Substitutions in a minibinder against CarD

The binder covers a surface of CarD made of several strands and their connecting loops, with helices alongside, where exposed hydrophobic side chains lie among charged ones. The target is the RNA polymerase-binding transcription factor CarD from Bacillota, and the binder is a helical minibinder of 67 residues. All structures and outcomes here are computed, with nothing measured by experiment.

Target sequence: MFKIGDKIVYPMHGAGIIDSVETKEFLGEEKEYFILKMPIGNMDISIPKANINKMNIRDVISKKEGEEILAILEQDPKDLNSNWNLRYRENQEILKTGDIFKIANMVRDLVALDDDKGLSTTEKKLLNRARRIMASELVMSGSLERDEAEKMIDESIGL

Starting design: NKSNMNDAEKEAYAKEIMAQIREAKKAGDTARIDQIIDELDELDGDPKLEDFVVMLLFEIRLALEEQ

In silico complex, binder last:
């Protein structure tokens, strides 16, 4: 069972700490929500308490695993599928898995492609989401400082 | 302009989105579902809408995962 103080990863949104329980009304229903406090940005995430065990919630990686992620980011990028529609769908699936090692490989490779040729607005949005997810978990694992994580996030993408 | 919605407008918008999602799911229209989610993802970065959008996206995911 999840509890206040747990460090968790919520797929597609990233890692945070369960800070509190609040009662909120949404769509005509009053429910208790866990409030997940994200380490980066000005957003808390409300997760219905009754449904949290049905989500693909996992524990945050270890500091040692976070250091392995940082090492992945320094490896030479791999060539990407030239069919960018297929590439985009494959990368969306990677984000949905929440597999931080696959996400790190994707971020490394997309950053390199963006630097070389540029990415479409749609791919830039996916890359920036992946960066935020990865950065949040690295901070929560203790392998990256908050200010370092903020530099990792690209603020220019929002179109 | 979605960023200026008051609470009543947010509630009406959320109800409409949920109705569209349920209709699209019943019809098997995954392209329409993806379009709706993409539109909400574009709102996700607005500080005035952050928690609202995340809560709505969460309800959408619950609705889509029902058998």
């Amino acid at each position: 069972m999840f509890k206040i103080g747990d460090k968790i990863v919520y797929p597609m949104h990233g890692a945070g700490i369960i800070d509190s329980v609040e009662t909120k009304e949404f769509l005509g229903e009053e429910k208790e929500y866990f409030i997940l406090k994200m380490p980066i940005g000005n957003m808390d995430i409300s997760i219905p308490k009754a449904n949290i065990n049905k989500m693909n919630i996992r524990d945050v990686i270890s500091k040692k695993e976070g250091e392995e992620i940082l090492a992945i980011l320094e490896q030479d990028p791999k060539d990407l599928n030239s069919n960018w529609n297929l590439r985009y769908r494959e990368n969306q699936e990677i984000l949905k898995t929440g597999d931080i090692f696959k996400i790190a490989n994707m971020v490394r490779d997309l950053v390199a492609l963006d630097d070389d040729k540029g990415l479409s607005t749609t791919e830039k949005k996916l890359l920036n989401r992946a960066r935020r997810i990865m950065a949040s978990e690295l901070v929560m694992s203790g392998s990256l400082e908050r200010d370092e994580a903020e530099k990792m996030i690209d603020e220019s993408i929002g179109l | 302009n979605k960023s200026n919605m008051n609470d009543a407008e947010k509630e009406a918008y959320a109800k409409e989105i949920m109705a569209q999602i349920r209709e699209a799911k019943k019809a098997g229209d995954t392209a329409r579902i993806d379009q709706i989610i993409d539109e909400l993802d574009e709102l996700d970065g607005d500080p005035k809408l952050e928690d609202f959008v995340v809560m709505l996206l969460f309800e959408i995911r619950l609705a889509l995962e029902e058998q």

At the start, the binder's helix 3 supplies most of the contacts, helix 2 forms salt bridges with the target's K125 and R129, and helix 1 touches the target's L27. Each candidate is made from the best design so far and compared with it.

The first candidate has M to V at position 55, in helix 3, where the methionine lies against the target's K24, F26, Y33 and S46. With this substitution, predicted binding gets worse. The variant cannot be placed reliably on the target, but valine is plausibly too short to fill the same space.

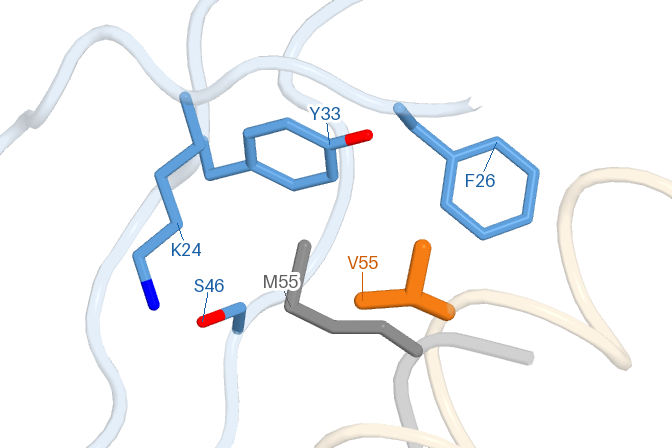
M to V at position 55, with the old side chain gray, the new one orange, and target K24, F26, Y33 and S46 blue. Here and below, any dashes link polar atoms that lie close in one sampled model; the text follows the consensus of the predictions, so the two can differ.

Next door, L to R at position 56 replaces a leucine resting on the target's F26. The computed effect is strongly unfavorable for binding. No dependable complex emerges, perhaps because a charged side chain makes a poor cover for this hydrophobic spot.

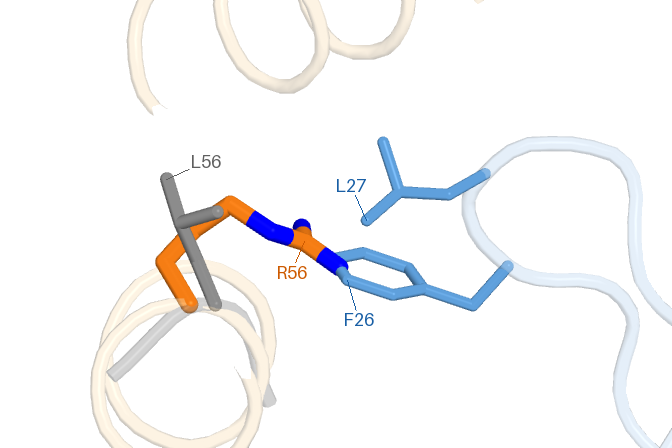
L to R at position 56, laid onto the earlier design's pose beside target F26 and L27.

Two changes are made together in helix 3: E to P at position 50 and E to K at position 59. E50 touches the target's M43, while E59 lies across the target's F26 and L27 and pairs with its K31. The predicted outcome for binding is a decline. Both new residues keep the packing, and the lysine pairs with the target's E29 instead. Either substitution could be responsible.

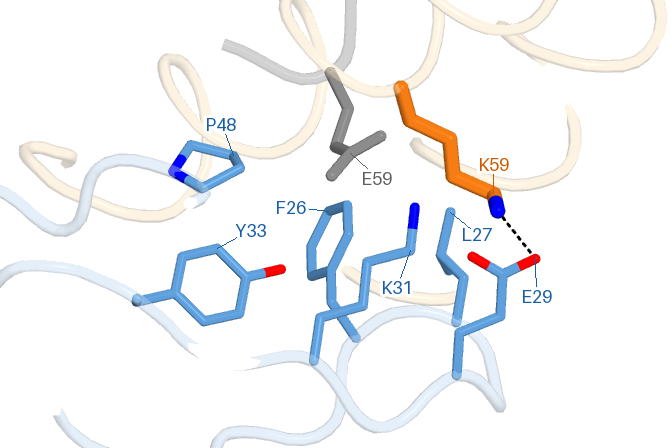
E to K at position 59, with target F26, L27, E29 and K31.

Another pair is E to W at position 50, beside the target's M43, and D to H at position 51, where the aspartate forms a salt bridge with the target's K24 and a hydrogen bond to its S46. The binder is expected to hold the target less tightly. Its placement is uncertain, so contacts cannot say which change matters.

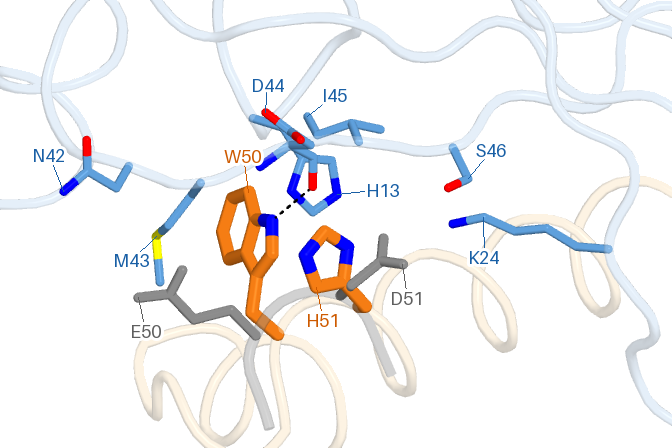
E to W at position 50 and D to H at position 51, with target K24, M43 and S46.

R to V at position 61 removes a helix 3 arginine that touches the target's M12 and hydrogen bonds to its H13, but also sits near its positively charged R129. The computed verdict is inconsequential, and the starting design stays. Valine makes no lasting target contact, so lost interactions and relieved repulsion may roughly cancel.

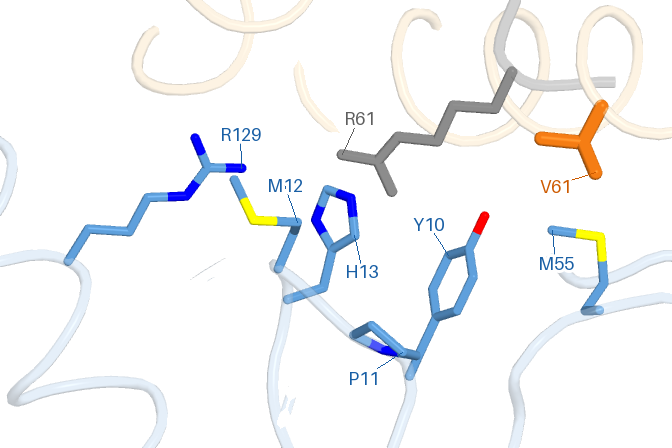
R to V at position 61, with target M12, H13 and R129.

Now, when it comes to E to A at position 50, which trims the glutamate lying against the target's M43, predicted binding gets better. Alanine keeps that contact, and the likely benefit is the removal of a charge from a largely nonpolar patch. This candidate becomes the best design so far.

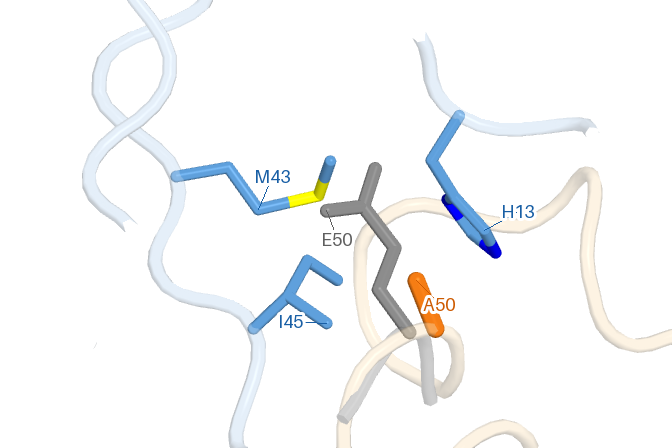
E to A at position 50, with the old binder laid onto the new pose near target H13, M43 and I45.

D to N at position 51 neutralizes the aspartate that pairs with the target's K24 and hydrogen bonds to both the backbone and side chain of its S46. The modelled effect is neutral for binding, so aspartate stays. Asparagine loses the salt bridge but keeps the hydrogen bonds, suggesting that the charge is dispensable.

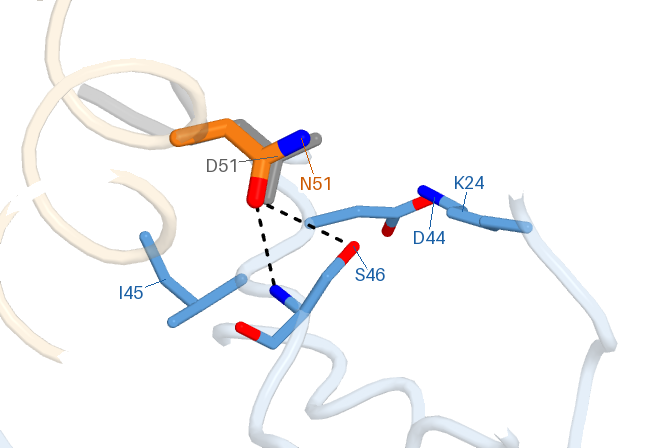
D to N at position 51, with target K24 and S46.

The same aspartate, with its links to the target's K24 and S46, is changed again: D to Y at position 51. The outcome is a steep decline in predicted binding. There is no trustworthy pose to inspect, but a large ring probably cannot reproduce the close hydrogen bonding to the target's strand.

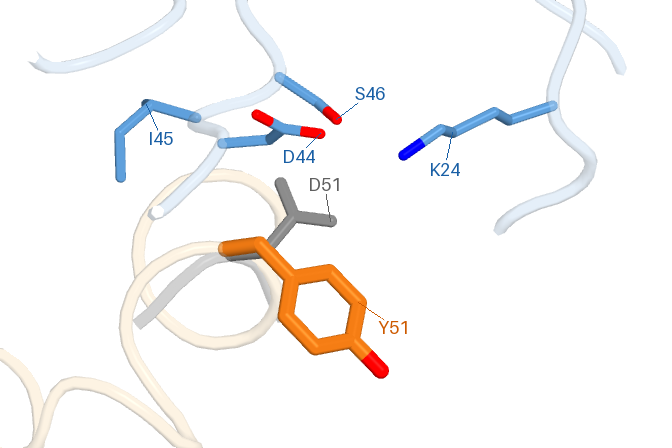
D to Y at position 51, with target K24, D44, I45 and S46.

E to L at position 59 replaces the glutamate that covers the target's F26 and L27 and pairs with its K31, close to its negatively charged E29. By prediction, this leaves the binder binding far less tightly. Leucine preserves the packing, which points to the lost salt bridge as the cost, outweighing any relief from repulsion.

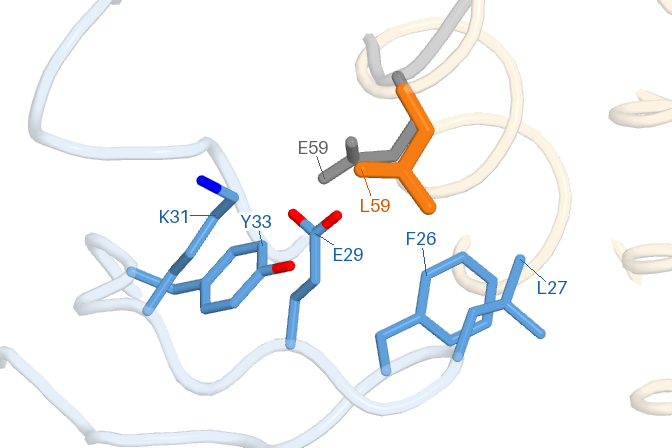
E to L at position 59, with target F26, L27, E29 and K31.

A to M at position 50 lengthens the side chain facing the target's M43. The verdict on predicted binding is little change, and alanine is retained. Methionine reaches the target's I45 as well as M43, and the binder's R61 picks up the target's M55, yet these additions bring no evident advantage.

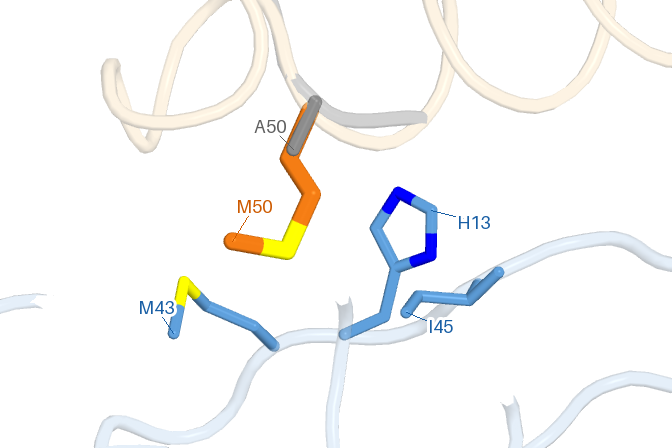
A to M at position 50, with target H13, M43 and I45.

The next candidate combines M to F at position 55 with F to D at position 58. The methionine contacts the target's F26, Y33 and S46, and the phenylalanine, a helical turn away, contacts the target's P48, N51 and M55. Here, modelled binding gets much worse. No reliable arrangement is found. A rigid ring might crowd the first site and a carboxylate might be poorly solvated at the second, but the effects cannot be separated.

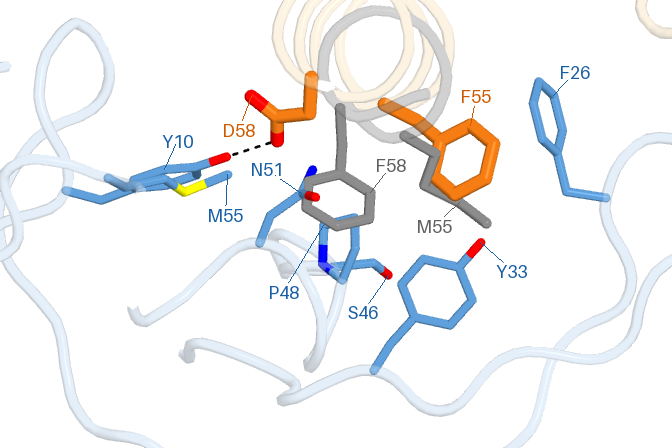
M to F at position 55 and F to D at position 58, with target F26, Y33, P48 and M55.

F to D at position 52 exchanges a helix 3 ring that leans on the target's F26 for a short acid. The predicted effect is very unfavorable for binding. Aspartate hardly reaches that residue, so the loss of contact between the two rings is the likely cause.

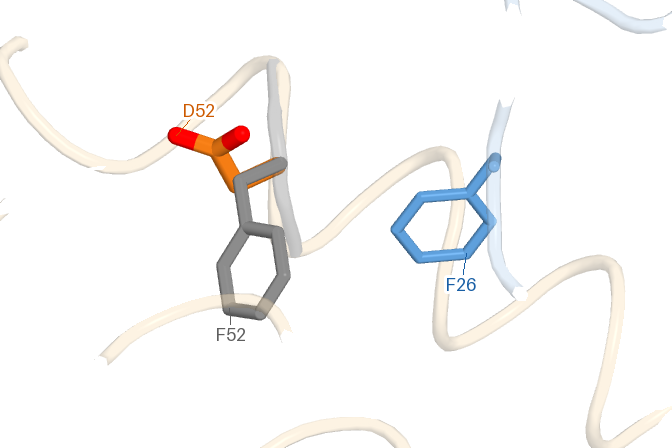
F to D at position 52, with target F26.

A double change follows: V to R at position 54 and E to D at position 59. The valine nestles among the target's Y10, H13 and I45, and the glutamate contacts the target's F26, L27 and K31. The computed outcome for binding is a large decline, and the binder's position becomes uncertain. Arginine may not fit the valine's niche, and aspartate may fall short of the lysine, though neither is tested alone.

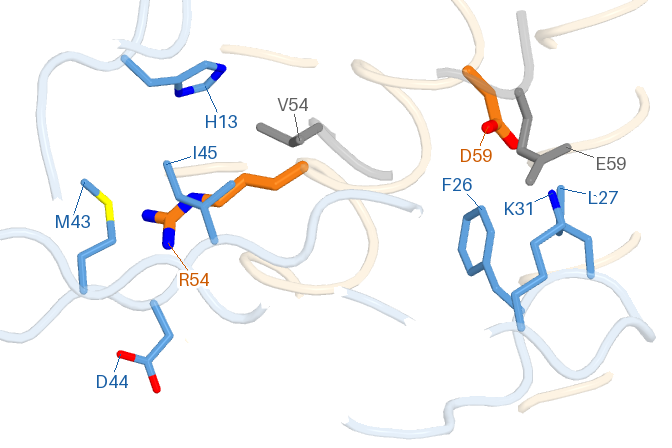
V to R at position 54 and E to D at position 59, with target H13, F26, K31 and I45.

F to W at position 58 enlarges the ring that sits on the target's P48, N51 and M55. This is expected to leave the binder binding more tightly, and it is carried forward. Tryptophan keeps those contacts, reaches the target's K54 and hydrogen bonds to its Y10. The indole probably suits this site because it offers both a broader face and an NH donor.

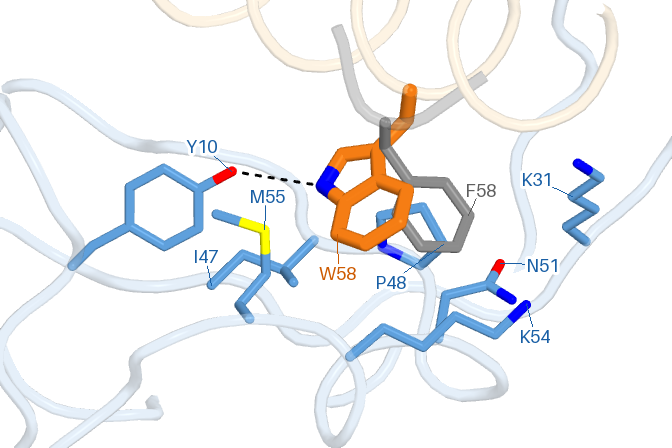
F to W at position 58, with target Y10, P48, N51, K54 and M55.

Over in helix 1, E to N at position 11 alters a residue that only grazes the target's L27. The modelled verdict is no real difference, so glutamate stays. Asparagine is just as peripheral, which probably explains the indifference.

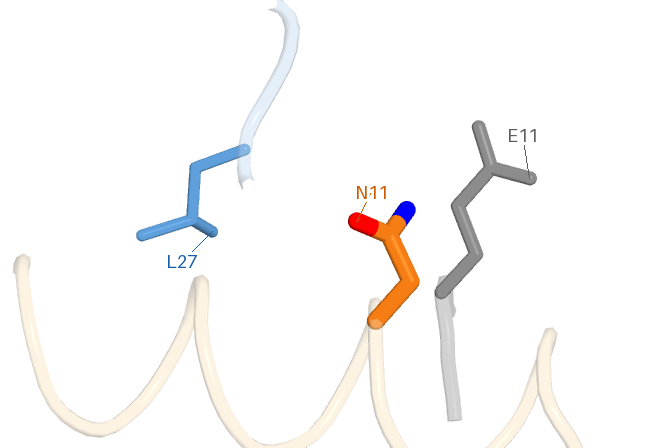
E to N at position 11, with target L27.

D to G at position 44 comes paired with D to N at position 51. The binder's D44, in helix 2, contacts and hydrogen bonds to the target's H13 and pairs with its R129, while D51 engages the target's K24 and S46. For this pair, predicted binding gets better, and both substitutions are kept. Glycine makes only faint contact with the old partners, and asparagine retains the S46 hydrogen bonds. Elsewhere, the binder's D38 gains a salt bridge to the target's K96, D41 gains a backbone hydrogen bond to R129, and W58 loses the target's K54. Since asparagine alone is neutral in an earlier background, glycine may be what lets helix 2 settle differently, although the benefit could need both.

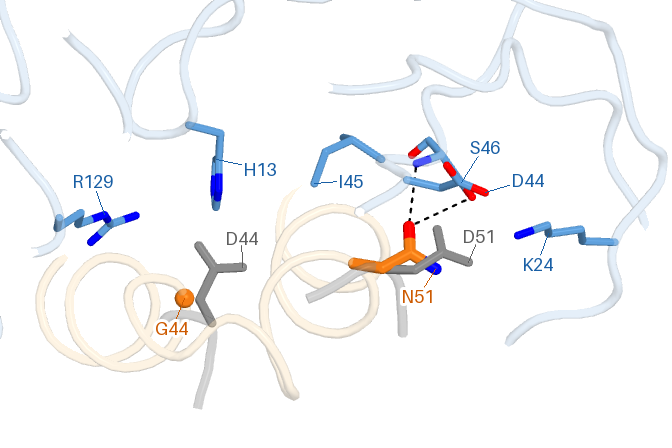
D to G at position 44 and D to N at position 51, with target H13, K24, S46 and R129.

A to I at position 50 replaces an alanine that now just brushes the target's H13, M43 and I45. The verdict on predicted binding is severely detrimental, so alanine remains. Isoleucine presses against H13 and I45, and the binder's P47 meets M43. These contacts do not explain the drop. Methionine's earlier tolerance argues against size alone, so branching close to the helix backbone may be the trouble.

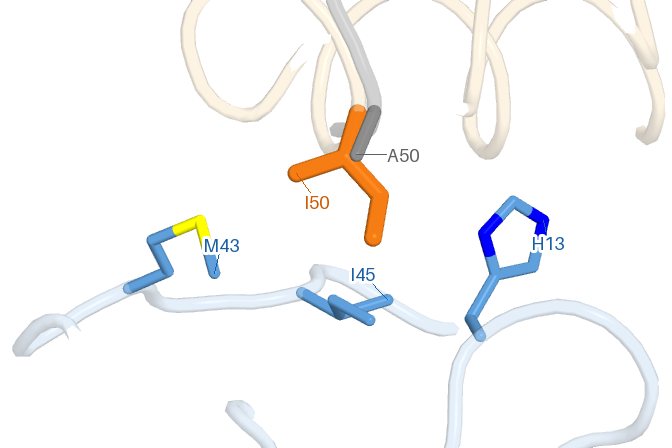
A to I at position 50, with target H13, M43 and I45.

The best design overall carries D to G at position 44, E to A at position 50, D to N at position 51 and F to W at position 58. It is predicted to bind far better than the start, with a confidently modelled interface.

Final design: NKSNMNDAEKEAYAKEIMAQIREAKKAGDTARIDQIIDELDELGGDPKLANFVVMLLWEIRLALEEQ

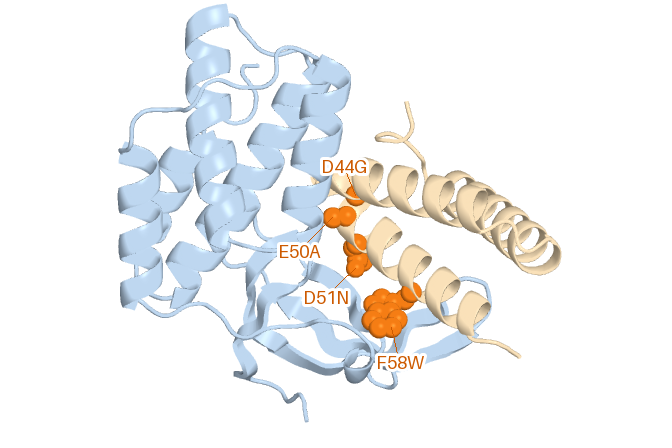
The final complex, with the target pale blue, the binder pale orange, and side chains that differ from the start as orange spheres.

For this target, the predictions favor a hydrophobic face on helix 3. The binder's F52, M55 and L56 surround the target's F26, V54 fits among the target's Y10, H13 and I45, and tryptophan at position 58 covers the region around the target's P48 while hydrogen bonding to Y10. Around that face, they favor glutamate at position 59 to pair with the target's K31, asparagine or aspartate at 51 to hydrogen bond with the target's S46, and alanine at 50, where methionine also appears tolerated. Glycine at 44 is favored alongside asparagine at 51, with helix 2 reaching the target's Q92, K96 and R129.

The choices they disfavor are aspartate at position 52, arginine at 56, valine at 55, tyrosine at 51, leucine at 59 and isoleucine at 50. Charges at 54 and 58 also look risky, though that evidence comes only from paired substitutions.